Client: Here are the sequences. The target is a peptidyl-prolyl cis-trans isomerase from Marinilabiliaceae: MKNTLLIILTLALALGSCKKEESVMEKDDKTIQKYLDSNDITTAIKDPSGVYIQHIKEGTGESPILSDNIKVKYELYNLPSDTRVPQTDDPITFKLSELILGWQIGIPYMKKGGAAYLYVPSSYAYRDGKVLKFKITLIDF

The starting binder, a 93-residue minibinder: NGEPMTEEEKRAVAESAWEQLEELLAALRAAGPEAEGVIRATVVDEDGNPLFVVLVPVSAEDSDEDVFRAILEGIRYREPELAEAMERFLESL

Folding the sequences together gives this model.
Amino acid sequence: MKNTLLIILTLALALGSCKKEESVMEKDDKTIQKYLDSNDITTAIKDPSGVYIQHIKEGTGESPILSDNIKVKYELYNLPSDTRVPQTDDPITFKLSELILGWQIGIPYMKKGGAAYLYVPSSYAYRDGKVLKFKITLIDF
Amino acid sequence: NGEPMTEEEKRAVAESAWEQLEELLAALRAAGPEAEGVIRATVVDEDGNPLFVVLVPVSAEDSDEDVFRAILEGIRYREPELAEAMERFLESL
């Protein structure tokens, strides 16, 4: 049995919005960078998508894959205000492939028992113009 | 769990990704000089199970090389040997 990997590329075009203004992604990235700088956060990893990952606690073992169900606790904050959005504090189990893209990108950086902040541009969150900070504790998968 | 990929297999995957990228960026540029989009690179196992995804925002002005490099950097955290093979493939062009 081999651990053969394949890479499949697709393209999603932004055809309906030929705006010449600073892109939403550029604006959101500036928001995240300003927040990190203002809070003296120097350890965040920038994924090429523009999602940032800041490990709080390294977990152990392997990282989850997209087909996993993951058990997490999470907190949600709007940026730059850092205002917490009310959420349950109870653990919840989700199928990772069904969640927002920011989690699909960020959670595979984590390991079981770890905790991290994810800084998510609006395009990879709820696409409502809001830049989000998630504090995620990855309990199990 | 299973044997690691050979260098030939890794190079073949890198070449396939490059060829796919060339086609997608050509399509993006055909949409216009100000066209934008997002490349989604999904790394899958042999059975088709998705392992992780890399998203790279792109515009018609980006070079194929720069985009390919962004993709491989997104892969490096989880699959450093595959990213290295992609980098070597790019250097061989």

Where do they meet?

Consultant: The binder's first strand pairs with the target's hydrophobic N-terminal stretch, from Thr4 to Ala14. Its second strand and second helix meet a patch including target Ser49, Leu66, Ile105 and Tyr109. All structures here are predicted, and every binding outcome is computed from them, not measured.

Client: The first round is T6Q. What does binder Thr6 touch?

Consultant: Nothing steadily, from its place in the opening loop. Computed binding stays level. Gln6 finds no lasting partner either, so the starting design remains the running best.

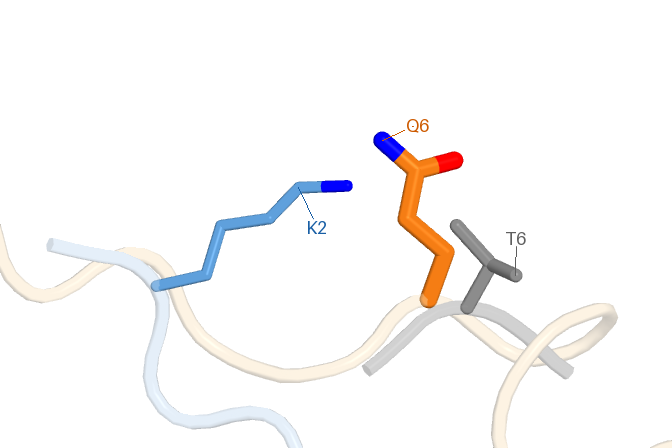
T6Q near target Lys2, with the old side chain gray, the new one orange and target residues blue. Each close-up shows one of several predicted models, with close polar atoms joined by dashes; the text follows the consensus of the predictions, so the two can differ.

Client: And L82V, in the third helix?

Consultant: Leu82 rests against target Ile7. There is no real change in computed binding. The shorter valine only grazes target Leu5 and Ile7, suggesting that this contact contributes little.

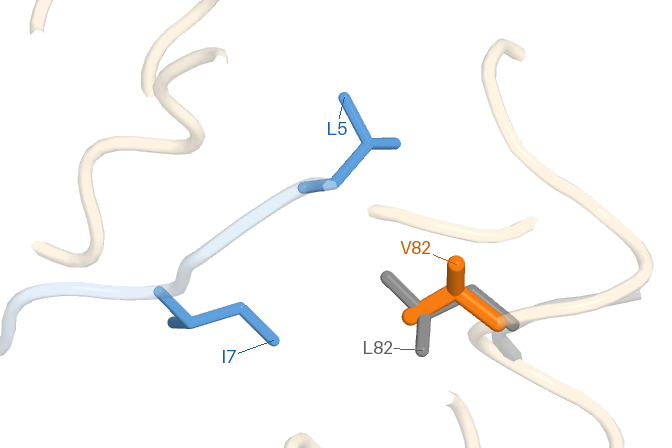
L82V with target Leu5 and Ile7.

Client: What about A31L?

Consultant: Ala31, in the first helix, has no stable target contact. Computed binding holds steady. Leucine reaches target Leu13, apparently too peripheral a contact to matter.

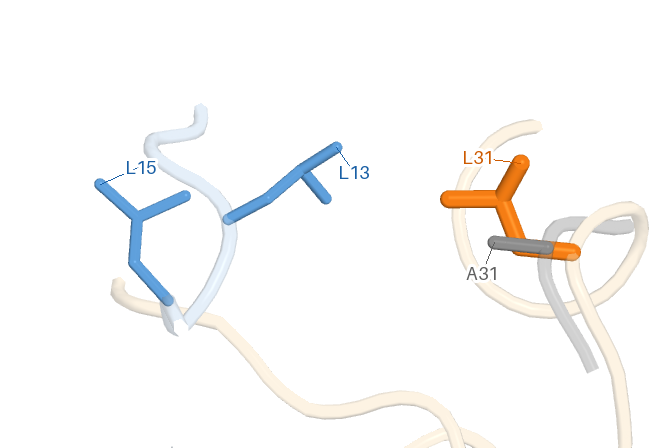
A31L with target Leu13 and Leu15.

Client: Next is L55K, in the second strand.

Consultant: Leu55 makes a backbone hydrogen bond with target Ser49 and nestles against target Leu101, Ile105 and Tyr124. Computed binding goes down. Lysine keeps none of these contacts, probably because its charge is costly to bury among hydrophobic side chains.

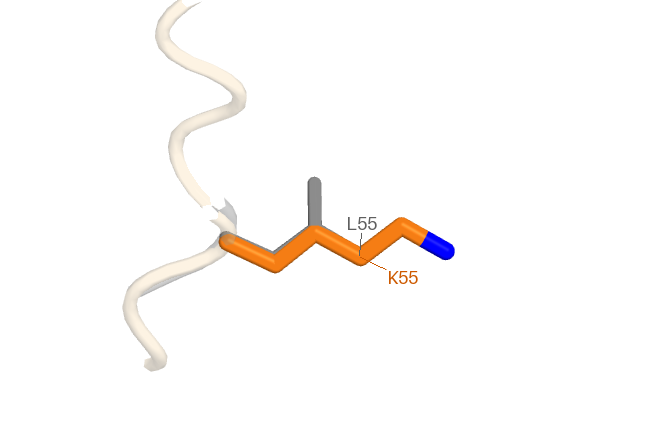
L55K, with the old binder overlaid on the new pose and no target residue near enough to draw.

Client: How does A17L fare?

Consultant: Ala17, in the first helix, touches target Ile7. Computed binding goes up, making this the running best. Leucine spans target Ile7 and Leu9, and likely covers that greasy strand more fully, although a few neighboring contacts are lost.

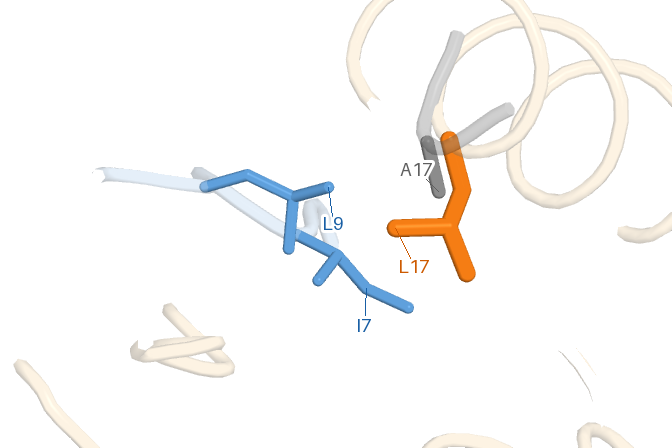
A17L with target Ile7 and Leu9.

Client: Then V13A/Q20F, in the same helix?

Consultant: Val13 contacts target Ile7, while Gln20 lies against target Leu9 and hydrogen-bonds to the backbone of both. The pair leaves computed binding about where it was. Ala13 loses its contact and Phe20 merely brushes target Leu9. Gains elsewhere may compensate, but the two effects cannot be separated.

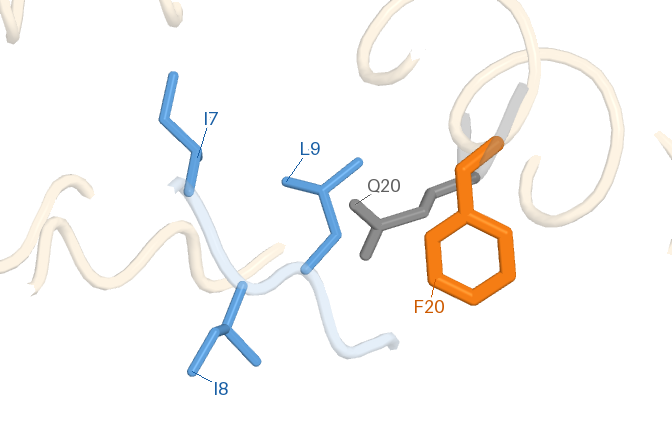
Q20F with target Ile7, Ile8 and Leu9.

Client: What happens with I39V?

Consultant: Ile39, in the first strand, leans on target Leu9. Computed binding is essentially unchanged. Valine keeps that contact, so the extra carbon seems dispensable.

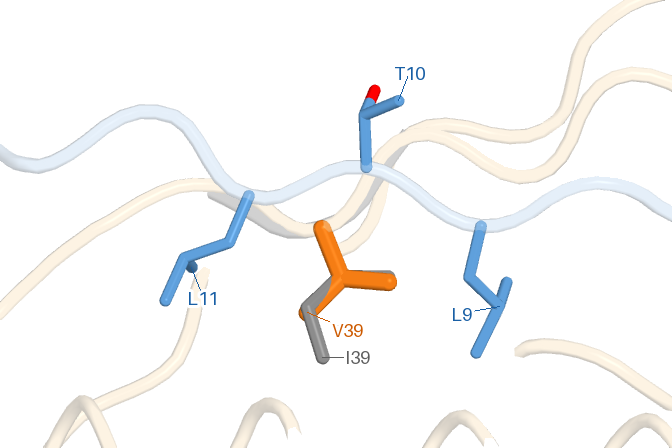
I39V with target Leu9, Thr10 and Leu11.

Client: And V44G, further along that strand?

Consultant: Val44 pairs through its backbone with target Leu6, and its side chain touches target Leu6 and Ile8. Up goes computed binding, and the change joins A17L in the running best. Glycine keeps only the backbone bond, while binder Val43 gains contact with target Ile7. Perhaps the strands settle together differently, but glycine usually weakens a sheet, so I would not generalize.

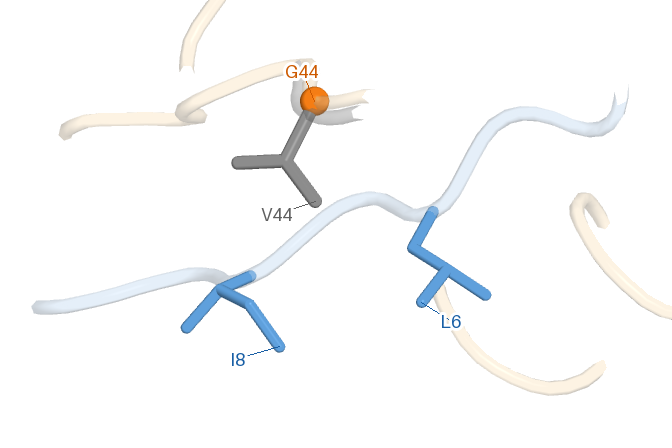
V44G with target Leu6 and Ile8.

Client: What does E73V do in the second helix?

Consultant: Glu73 hardly reaches target Pro48. Computed binding comes out much the same. Valine sits more firmly against the proline, but that small contact apparently adds little.

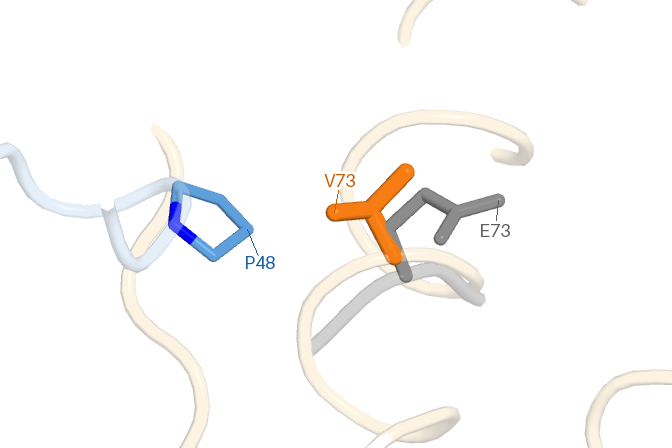
E73V with target Pro48.

Client: And nearby A70V?

Consultant: Ala70 also just skims target Pro48. Here computed binding goes down. Valine touches the proline no more than alanine does, so the contacts don't explain the drop.

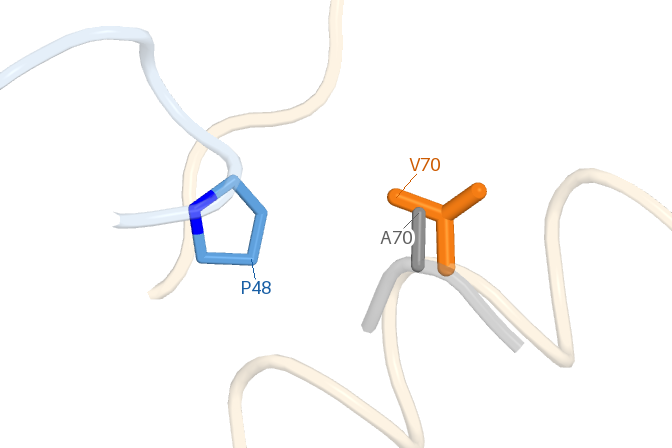
A70V with target Pro48.

Client: The next round combines V38W/T42W.

Consultant: Both sit in the first strand, where Val38 makes a backbone bond with target Ala12 and Thr42 with target Ile8. Computed binding goes up, and both enter the running best. The backbone bonds survive, and Trp38 reaches target Ala14, Met25, Ser123 and Tyr124, also hydrogen-bonding to that tyrosine. Trp42 adds no contact. Bridging the target's strand and its folded body plausibly helps, but neither change appears alone, so the credit belongs to the pair.

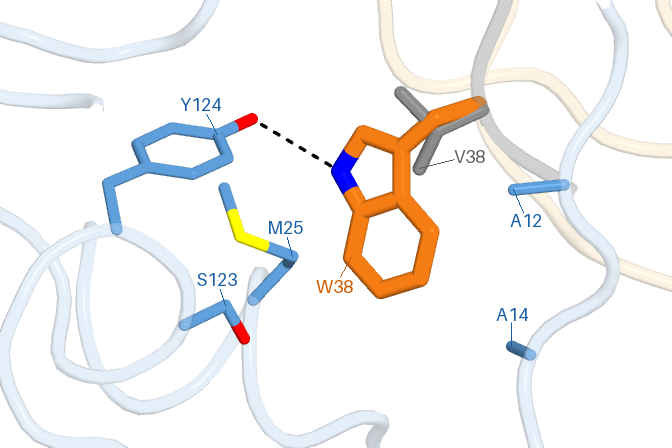
V38W with target Ala12, Ala14, Met25, Ser123 and Tyr124.

Client: What about Y77E?

Consultant: Tyr77, in the second helix, lies against target Tyr109. With this change, computed binding goes down. Glutamate holds no steady contact, probably because a small charged group cannot replace an aromatic face.

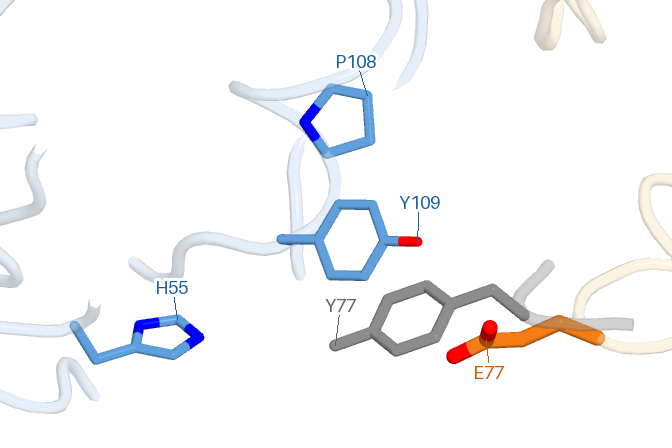
Y77E with target His55, Pro108 and Tyr109.

Client: And E3P/V56F?

Consultant: Glu3, in the opening loop, has a backbone hydrogen bond to target Asn3; Val56, in the second strand, grazes target Pro48. Computed binding goes down sharply. Pro3 only brushes target Lys2 and Asn3, Phe56 presses on target Pro48, and binder Pro57 loses target Ser49. Proline's lack of a backbone NH or phenylalanine's bulk could be responsible, or both.

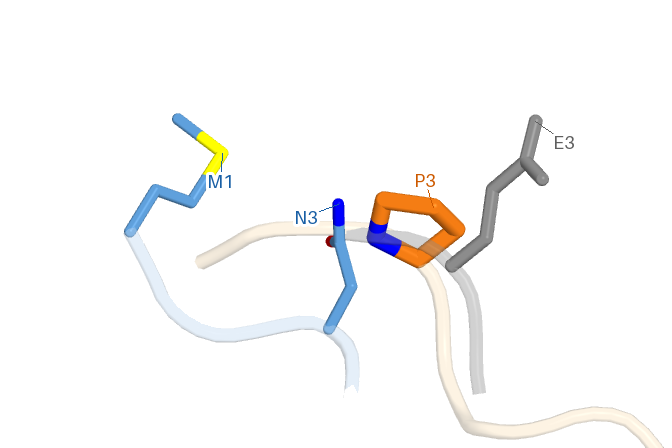
E3P with target Met1 and Asn3.

Client: How about P50R, in the second strand?

Consultant: Pro50 touches target Leu66 and Ser67, with a backbone bond to the serine. Computed binding shows no clear shift. Arginine adds hydrogen bonds to target Leu66 and Ser97, but these may do little more than replace bonds to water.

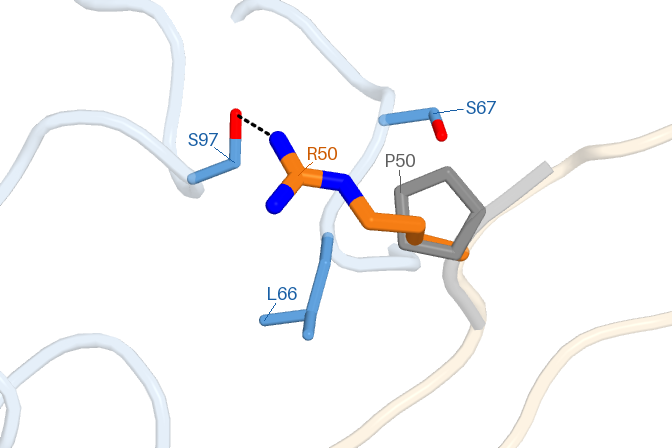
P50R with target Leu66, Ser67 and Ser97.

Client: Back at position 70, what does A70D do?

Consultant: Ala70 still has only its glancing contact with target Pro48. This time computed binding stays about even. Aspartate grazes the proline too. Since it is tolerated, valine's trouble may be its branching next to the backbone, which suits helices poorly, though that is a guess.

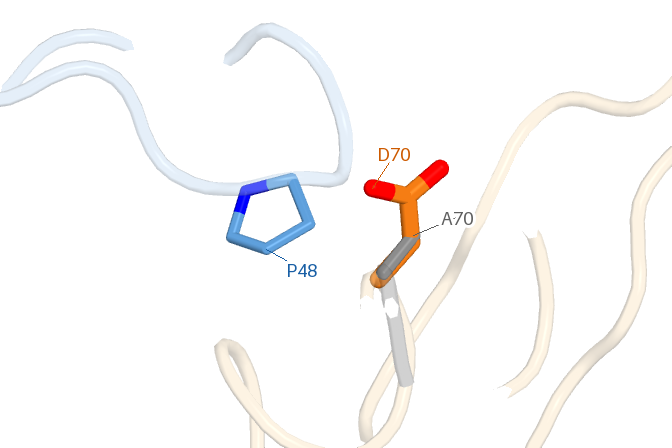
A70D with target Pro48.

Client: Next comes R78N.

Consultant: Arg78 extends from the second helix to hydrogen-bond with the backbone of target Pro64. Computed binding goes down by a large margin. Asparagine makes no lasting contact, and is presumably too short to span the gap.

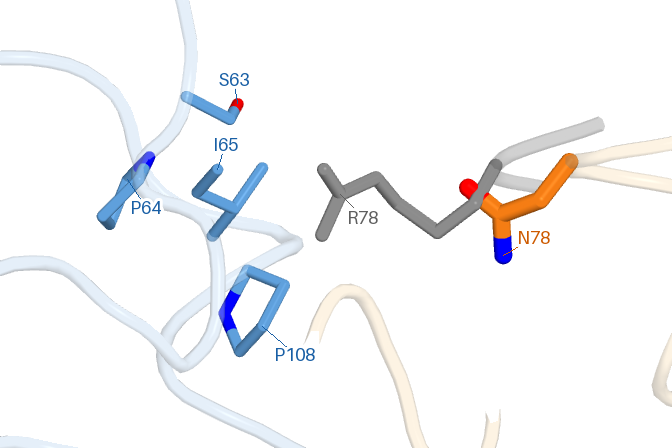
R78N with target Ser63, Pro64, Ile65 and Pro108.

Client: And P57R?

Consultant: Pro57, in the second strand, sits against target Ser49. The result is a steep step down in computed binding. Arginine forms a salt bridge with target Glu22 but gives up the serine, and binder Trp38 loses its hydrogen bond to target Tyr124. Proline's compact, rigid shape likely matters more than the charge pair.

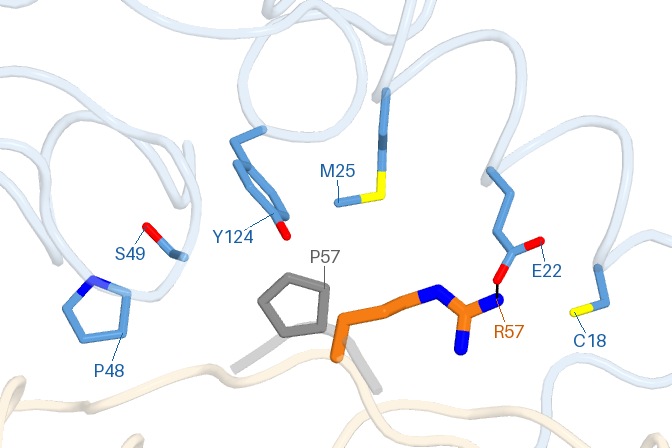
P57R with target Cys18, Glu22, Met25, Pro48, Ser49 and Tyr124.

Client: What follows from L51A, in the same strand?

Consultant: Leu51 contacts target Ile65 and pairs through its backbone with target Leu66. Computed binding goes down. Alanine keeps the backbone bond but no longer reaches the isoleucine, which suggests the hydrophobic contact matters in its own right.

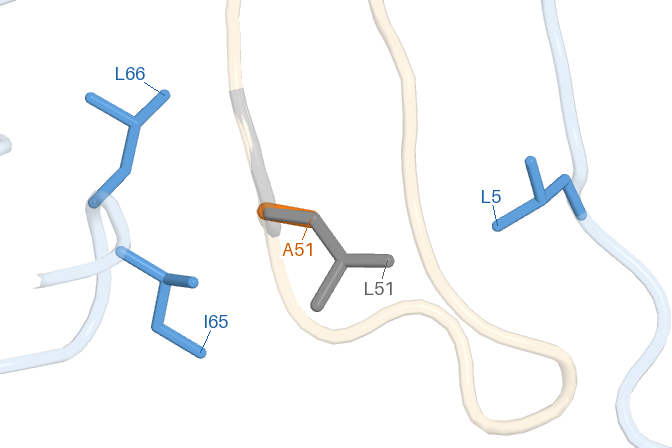
L51A with target Leu5, Ile65 and Leu66.

Client: And V53F?

Consultant: Val53, also in that strand, touches target Leu66. Computed binding goes up, giving a new running best. Phenylalanine keeps that contact and extends to target Gln104 and Ile105, probably filling space that valine leaves open.

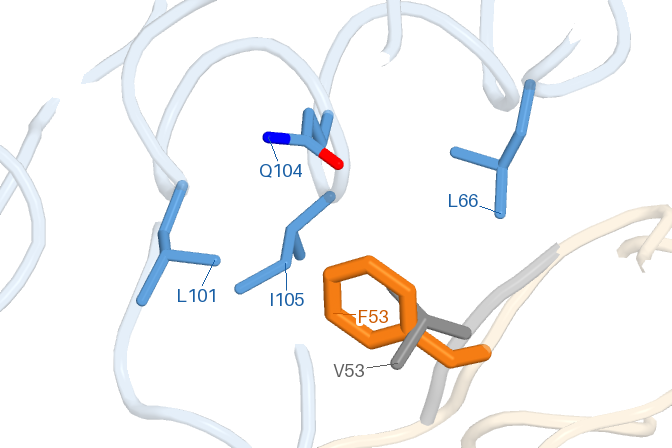
V53F with target Leu66, Leu101, Gln104 and Ile105.

Client: Which design is best overall?

Consultant: The one carrying A17L/V38W/T42W/V44G/V53F. Its computed binding is far above the start's, and its interface is confidently predicted. Its sequence is: NGEPMTEEEKRAVAESLWEQLEELLAALRAAGPEAEGWIRAWVGDEDGNPLFFVLVPVSAEDSDEDVFRAILEGIRYREPELAEAMERFLESL

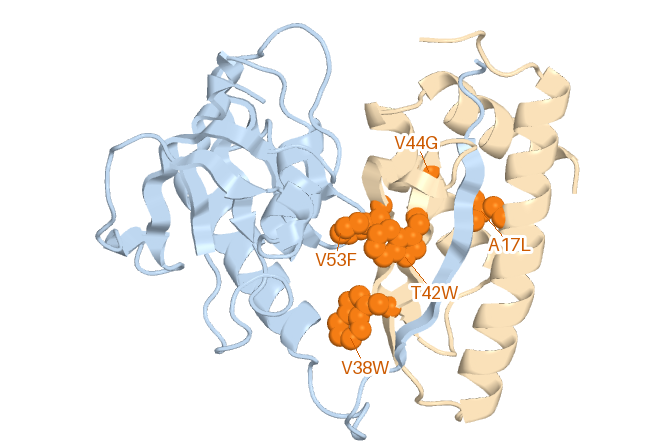
The final complex, with the target pale blue, the binder pale orange and side chains that differ from the start as orange spheres.

Client: So what does this target want from a binder?

Consultant: The predictions favor backbone pairing with the target's N-terminal strand, with binder Leu17 covering target Ile7 and Leu9. Along the binder's paired strand, they favor glycine at 44, for unclear reasons, and tryptophans at 38 and 42 taken together.

On the target's folded body, they favor large hydrophobic side chains from the binder: Leu51 against target Ile65, Phe53 between target Leu66 and Ile105, and Leu55 against target Ile105 and Tyr124. They also favor compact Pro57 by target Ser49, aromatic Tyr77 on target Tyr109, and long Arg78 reaching the backbone of target Pro64.

In the binder, they argue against lysine at 55, arginine at 57, glutamate at 77, shorter side chains at 51 and 78, valine at 70 and the E3P/V56F pair. Extra contacts at 31, 50 and 73 bring no clear gain in predicted binding.